The target is a phasin domain-containing protein from Microvirga.

Target sequence: MSSQTAEVRRTVPRTIALEMRLLPVEWRAVLFGLGSFILDLQHAAKELEEADAIAPPTLATTLTAFQMTIRTTLSLRSAIEAALERSQSTQRYNRVRTSTPRRVSVRHASVSVLPSILDDAAQKLWDTGHAAQADAMRSIAREVSSALP

Starting binder: SREEAIEEVEDFLERFEEQLREAARDESLPPRQRVTLMNEELVPEGLEELEEMGRLIGPEDFEEAEARFYFLYMRVLMSNADVADVIAELLRE

Predicted starting complex, target first:
Amino acid sequence: MSSQTAEVRRTVPRTIALEMRLLPVEWRAVLFGLGSFILDLQHAAKELEEADAIAPPTLATTLTAFQMTIRTTLSLRSAIEAALERSQSTQRYNRVRTSTPRRVSVRHASVSVLPSILDDAAQKLWDTGHAAQADAMRSIAREVSSALP
Amino acid sequence: SREEAIEEVEDFLERFEEQLREAARDESLPPRQRVTLMNEELVPEGLEELEEMGRLIGPEDFEEAEARFYFLYMRVLMSNADVADVIAELLRE
């Protein structure tokens, strides 16, 4: 989609599109990275909400940023899951193998930050001693970045 | 034109991330004051600027830009150790 416009579109698209093929295990890694990021944000936002209820709302802007980011990241995760379900339904009809790459096509406001989310998840994997998984996650982040316009 | 406005938004988001990272790393301010500067001045002022540009790019492109705007702030808060510690301290009270 983005690559089909060699002359770069003159009008701004509504949202950024991601279209790529990854192995099922790689899509699970993408979903894991999104989940890890969401969980971190939810913990921080919960603590901010508790502090805001006790103290003056001096961090209202920060709480808004956490809440908005959680919403959009959950929405992105859901969009990817839905795309995978559509691909799975089609492949189930034709008896899909788990080693077969799955194509995902998603238009979403947060697609452009997905590589950064995966890099953050990779750093956590590295910091907790999961070097091979961290390297694989970074490789996926680079592939996602290359697939973006 | 609309394309020019979108380029301005992209340039703005780049500059805004740099501005926040400079504020987060500003050793001339105690970390708590860095958080206050971002929370009360830089981010609200940046949002106003983004909203002004949003009038030119349309609601759907503005929604994307706003999501990226808040994401950048979140990344700065979570990626700078001194600033992240202040957020944690404020949360514990």

Every structure and every effect on binding described here is a computational prediction, not a measurement.

The first variant makes two edits to the binder, Glu60→Ser and Phe71→Leu. Glu60 has no steady contact with the target, while Phe71, on the binder's third helix, rests against target Phe37, Val113, Ser116 and Ile117. Modelling suggests poorer binding, so the starting design remains the running best. The binder shifts, Leu71 touches only target Ser110, and binder Arg75 loses its hydrogen bond to target Ser116. Leucine may be too small for this largely hydrophobic patch.

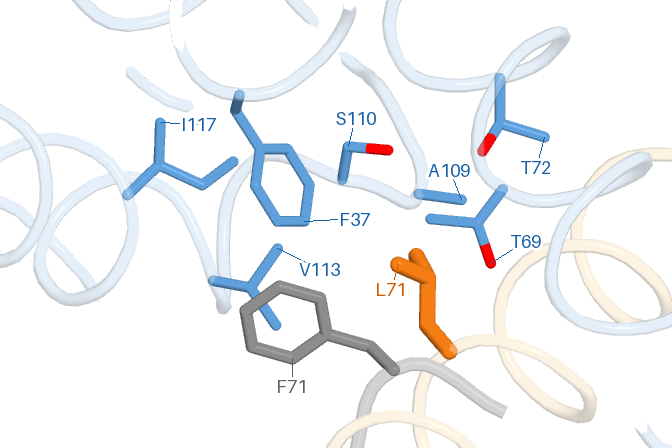
Phe71→Leu near target Phe37, Val113 and Ile117, with the old side chain gray, the new one orange and target residues blue. Each close-up shows one of several predicted models, with close polar atoms joined by dashes; the discussion ignores those that don't recur across predictions.

Next come Asn39→Ala and Arg68→Leu. Asn39, on the second helix, hydrogen-bonds to target Thr58, Thr61 and Thr62, while Arg68 only grazes target Ser112 and Val113. Predicted affinity stays about level, and neither edit is kept. In a shifted pose, Ala39 sits against target Thr58 and Thr61 and keeps its backbone hydrogen bond to Thr61. Binder Glu40 gains a bond to target Thr58, perhaps making up for the lost amide.

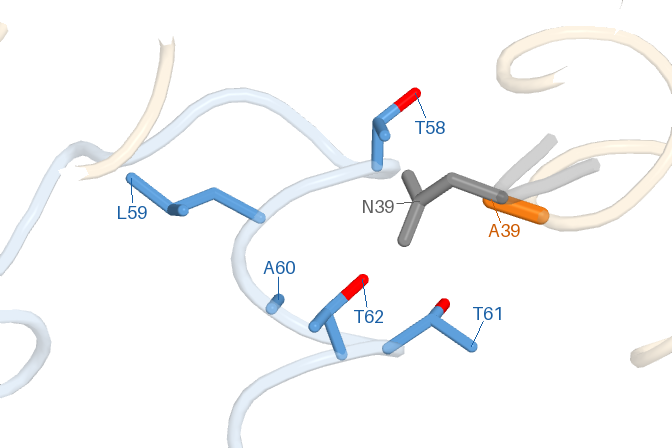
Asn39→Ala beside target Thr58, Thr61 and Thr62.

Glu64→Arg and Met74→Tyr both change the third helix. Glu64 touches target Ile16 and Ala109, and Met74 lies against target Ala65, Phe66 and Thr69. The pair appears to raise predicted affinity, and this becomes the running best. The pose shifts, with Arg64 still on target Ala109 and Tyr74 reaching target Phe37, Leu41 and Phe66. An aromatic ring plausibly fills this hydrophobic cluster better than methionine, though the edits share the credit.

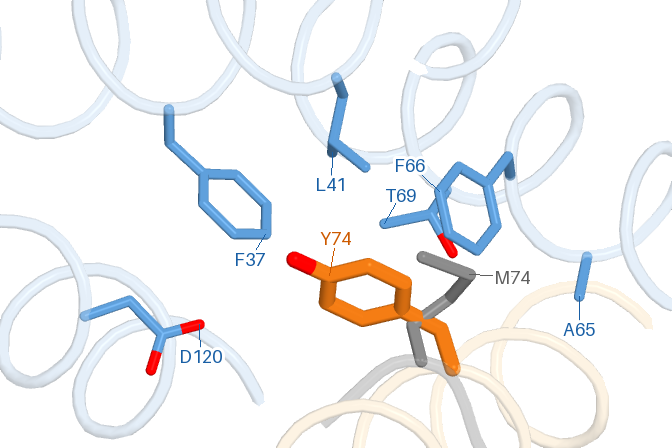
Met74→Tyr among target Phe37, Leu41, Ala65 and Phe66.

The next variant combines Arg32→Ser, Ala67→Arg and Tyr70→Leu. Arg32 makes no lasting contact, Ala67 brushes target Met68 and Thr72, and Tyr70 lies across target Thr64, Ala65 and Met68. The result is much weaker predicted binding, with no reliable placement of the binder. Losing the broad ring could be responsible, as could forcing a long, charged side chain into position 67.

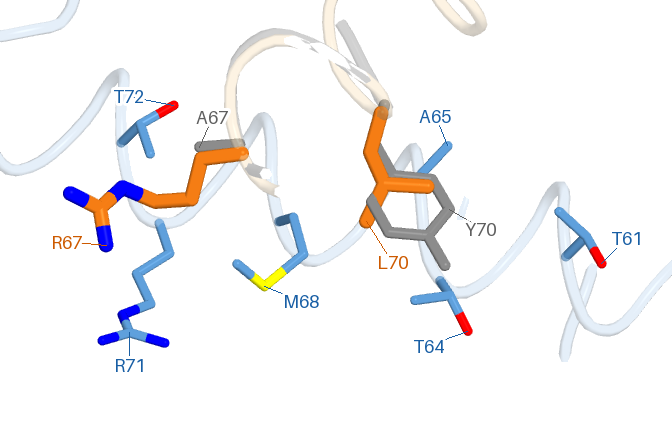
Tyr70→Leu and Ala67→Arg near target Thr64, Ala65, Met68 and Thr72.

Asn39→Val is then paired with Ala67→Arg, replacing the amide bonded to the target's threonines and the small residue beside target Met68. The combination is predicted to be strongly unfavorable for binding, and the model again cannot settle on a pose. Arg67 is the common suspect, although a branched valine may also fit poorly at 39.

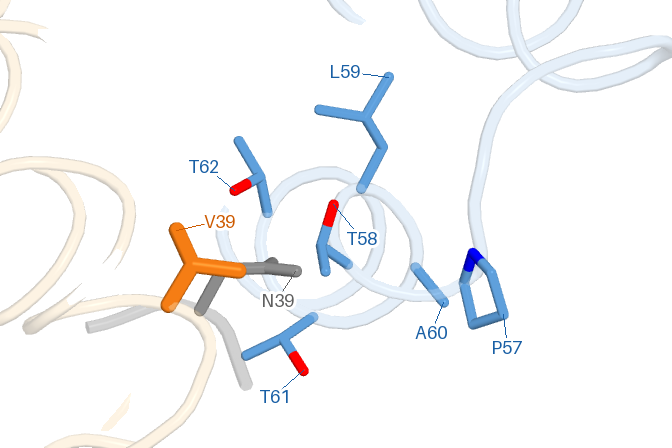
Asn39→Val beside target Thr58, Thr61 and Thr62.

Ile6→Met, Leu13→Asp and Phe71→Tyr follow. On the first helix, Ile6 skims target Pro13 and Leu13 has no steady partner. Phe71 now sits on target Thr69, Val113, Ser116 and Ile117. For this variant, computed affinity declines sharply. Tyr71 trades target Ser116 for Phe37, binder Arg75 gains a salt bridge to target Asp120, and neither Met6 nor Asp13 holds a contact. The contacts hardly explain the drop, but the hydroxyl may be costly to bury, or aspartate may unsettle the binder's helix.

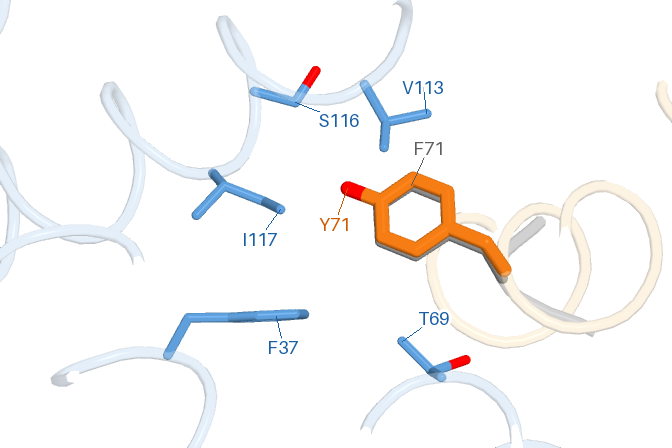
Phe71→Tyr near target Phe37, Thr69, Val113 and Ile117.

Another variant joins Pro44→Ala and Arg64→Gln to Phe71→Tyr. Pro44 lightly touches target Thr61, Arg64 rests on target Ala109, and Phe71 occupies its usual patch. Modelling points to far poorer binding. Gln64 keeps its contact, but Ala44 has none, Tyr71 touches only target Phe37 and Val113, and binder Asn39 loses hydrogen bonds to target Thr61 and Thr62. Suspicion of tyrosine at 71 grows, though removing the proline could also reshape the second helix.

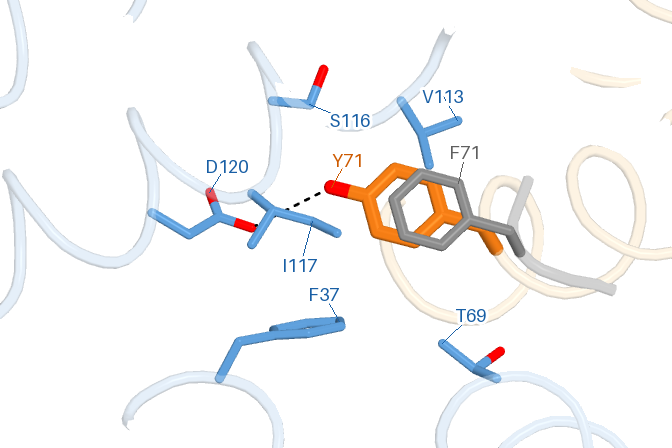
Phe71→Tyr beside target Phe37, Val113, Ser116 and Ile117.

Arg21→Glu, Tyr70→Arg and Tyr74→Phe come together. Arg21 has no regular contact, whereas Tyr70 covers target Thr64, Ala65 and Met68, and Tyr74 meets target Phe37, Leu41 and Phe66. Predicted affinity falls far below the running best, and no dependable pose emerges. Putting a charge on the uncharged surface beneath position 70 seems a likelier cause than the conservative change at 74.

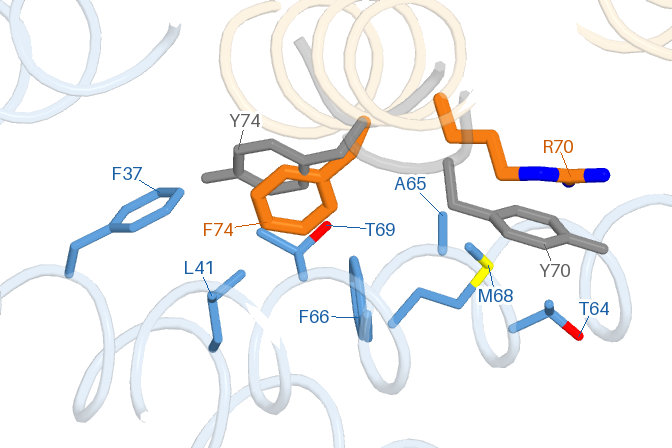
Tyr74→Phe and Tyr70→Arg near target Phe37, Leu41, Ala65, Phe66 and Met68.

Val9→Ile and Glu10→Phe alter first-helix residues that have no steady hold on the target. They appear to leave predicted affinity lower. Neither new side chain finds a partner, so the contacts offer no explanation.

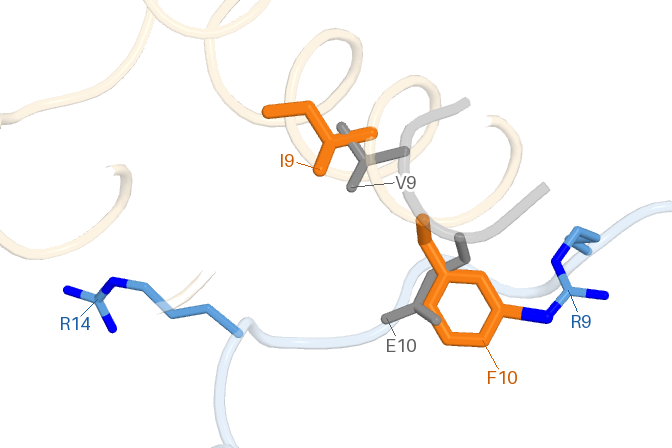
Glu10→Phe and Val9→Ile with target Arg9 and Arg14.

Arg2→Trp, Leu13→Tyr and Ala65→Tyr put aromatic rings at positions without lasting target contacts. What they produce in the model is weaker binding. Trp2 and binder Arg64 both gain contact with target Arg14, while the new tyrosines find no partner. The added bulk may disturb the binder's own packing.

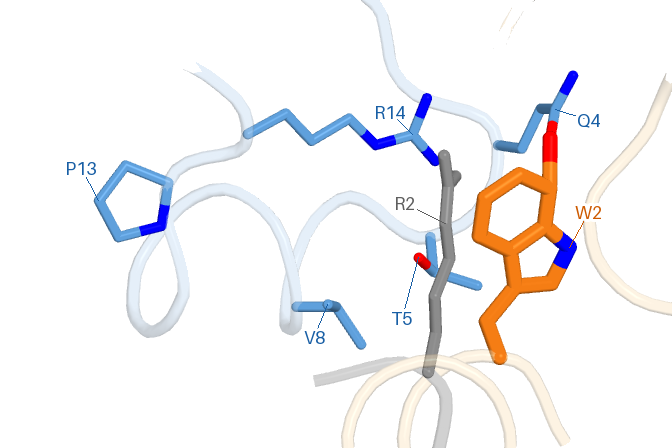
Arg2→Trp near target Pro13 and Arg14.

The next edits are Glu10→Asp, Asn39→Ala and Leu77→Val. Glu10 has no steady partner, Asn39 bonds to the target's threonines, and Leu77, on the third helix, leans on target Thr62. The set is predicted to be unfavorable for binding. The pose shifts and Ala39 makes the same contacts as before, but Val77 no longer reaches the target. Since alanine at 39 was tolerated earlier, the shorter side chains at 77 or 10 look more suspect.

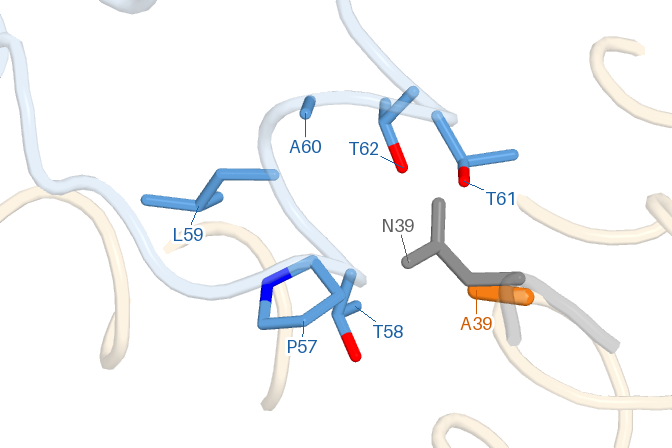
Asn39→Ala near target Pro57, Thr58, Thr61 and Thr62.

Asn39→Thr, Phe71→Asp and Leu90→Ile span three helices. Asn39 and Phe71 hold the sites already described, and Leu90, on the fourth helix, touches target Leu59. For this variant, modelled affinity declines. In a shifted pose, Ile90 keeps its contact, while Thr39 touches target Thr58 and Thr61 without hydrogen bonding. Asp71 bonds to target Thr69 but leaves Val113 and Ile117, and that polar bond probably cannot replace the hydrophobic packing.

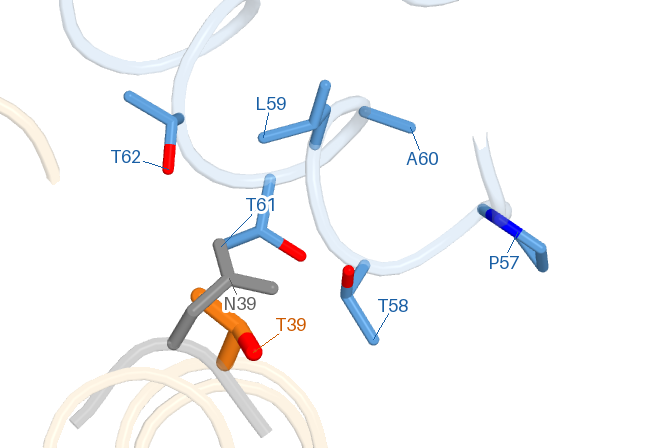
Asn39→Thr beside target Thr58, Thr61 and Thr62.

Glu3→Asp and Ala67→Trp change residues that just brush the target, at its Thr11 and at its Met68 and Thr72, respectively. Modelling suggests poorer binding. Asp3 loses touch, while Trp67 settles against target Thr72 and Ser75. Taken with the arginine variants, this hints that position 67 accommodates bulk poorly, even when it adds contact.

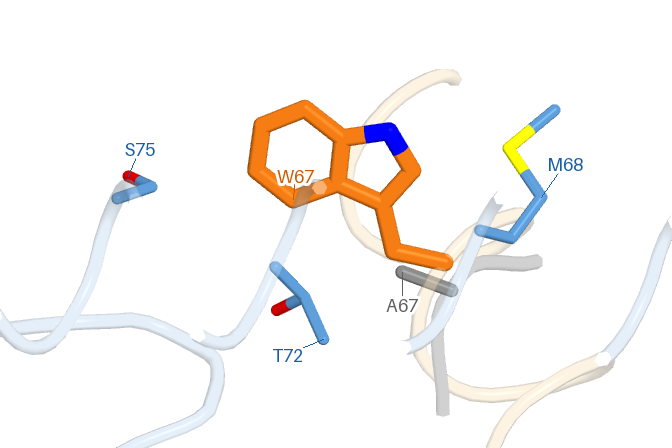
Ala67→Trp beside target Met68, Thr72 and Ser75.

Thr36→Ile accompanies Tyr70→Arg and Phe71→Asp. Thr36 has no steady contact, while the two rings lie on the target surfaces around Met68 and Val113. Predicted affinity is greatly diminished, and the binder cannot be placed with confidence. Swapping both rings for charges probably removes much of the interface's hydrophobic center.

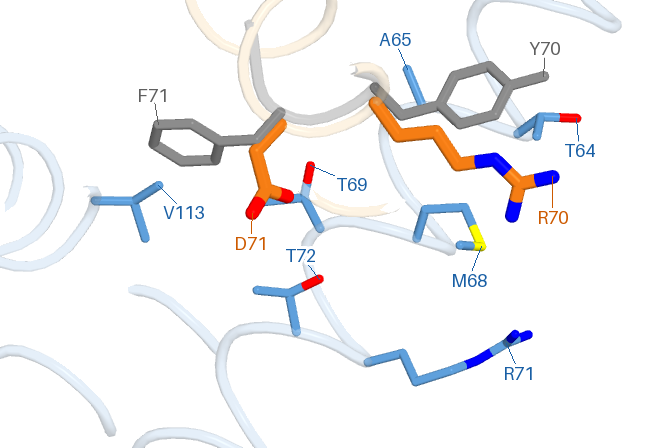
Tyr70→Arg and Phe71→Asp, overlaid on the running best's pose, near target Ala65, Met68, Thr69 and Val113.

Leu29→Ile is paired with Asn39→Ala. Leu29 sits in a loop with no regular target contact, and Asn39 still bonds to target Thr58, Thr61 and Thr62. The pair appears to leave predicted affinity higher, and both edits join the running best. Ile29 finds no partner, Ala39 keeps the backbone bond to target Thr61, and binder Glu40 again bonds to target Thr58. Binder Val9 also meets target Val12. A small side chain may suit this spot, but alanine's mixed results suggest that the accompanying edits matter.

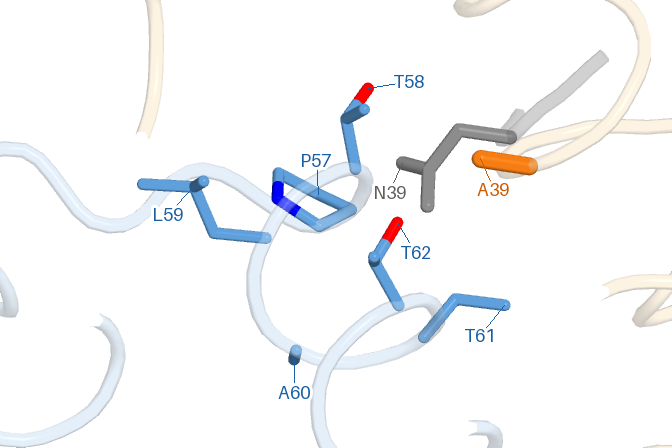
Asn39→Ala alongside target Pro57, Thr58 and Thr61.

Then come Arg2→Tyr, Val35→Tyr and Leu91→Val. Binder Arg2 now bonds to the backbone of target Arg10 but lies near the like charge of target Arg9. Val35 grazes target Thr58, and Leu91 touches target Leu48. These edits produce tighter predicted binding, and all are kept. Tyr2 skims target Thr11 and Val12, Tyr35 hydrogen-bonds to target Thr62 and the backbone of Thr58, and Val91 nestles against target Glu47, Leu48 and Ala51. Tyr35 plausibly takes over bonds once made by Asn39, though relief of charge repulsion or the fit at 91 could also contribute.

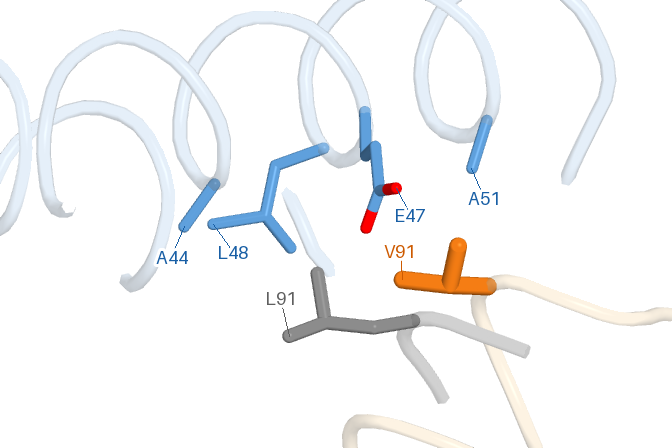
Leu91→Val against target Glu47, Leu48 and Ala51.

That variant is the overall best, carrying Arg2→Tyr, Leu29→Ile, Val35→Tyr, Asn39→Ala, Glu64→Arg, Met74→Tyr and Leu91→Val. Its interface is modelled with confidence, and it is predicted to bind far better than the starting design.

Final binder: SYEEAIEEVEDFLERFEEQLREAARDESIPPRQRYTLMAEELVPEGLEELEEMGRLIGPEDFERAEARFYFLYYRVLMSNADVADVIAELVRE

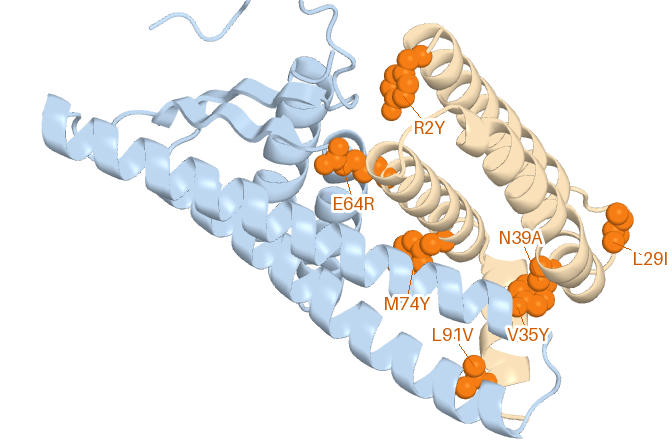
The final complex, with the target pale blue, the binder pale orange and side chains that differ from the start as orange spheres.

Against this target, the predictions favor an aromatic face on the binder's third helix: Tyr70 over target Thr64, Ala65 and Met68, Phe71 against target Thr69, Val113 and Ser116, and Tyr74 among target Phe37, Leu41 and Phe66. Around target Thr58, Thr61 and Thr62, they favor hydrogen bonds from binder Tyr35, Tyr73 and the backbone of a small residue at 39. Aliphatic side chains complete the fit, with binder Leu77 on target Thr62, Leu90 on target Leu59, and Val91 by target Leu48 and Ala51. At the edges, binder Glu10 forms a salt bridge with target Arg14, and binder Arg75 bonds to target Ser116.

The predictions disfavor replacing the binder's Tyr70 or Phe71, especially with a charge, and adding bulk at 67. Shortening Leu77 and placing valine or threonine at 39 also look risky. Because every variant combines edits, these preferences are inferences, firmest where the same pattern recurs.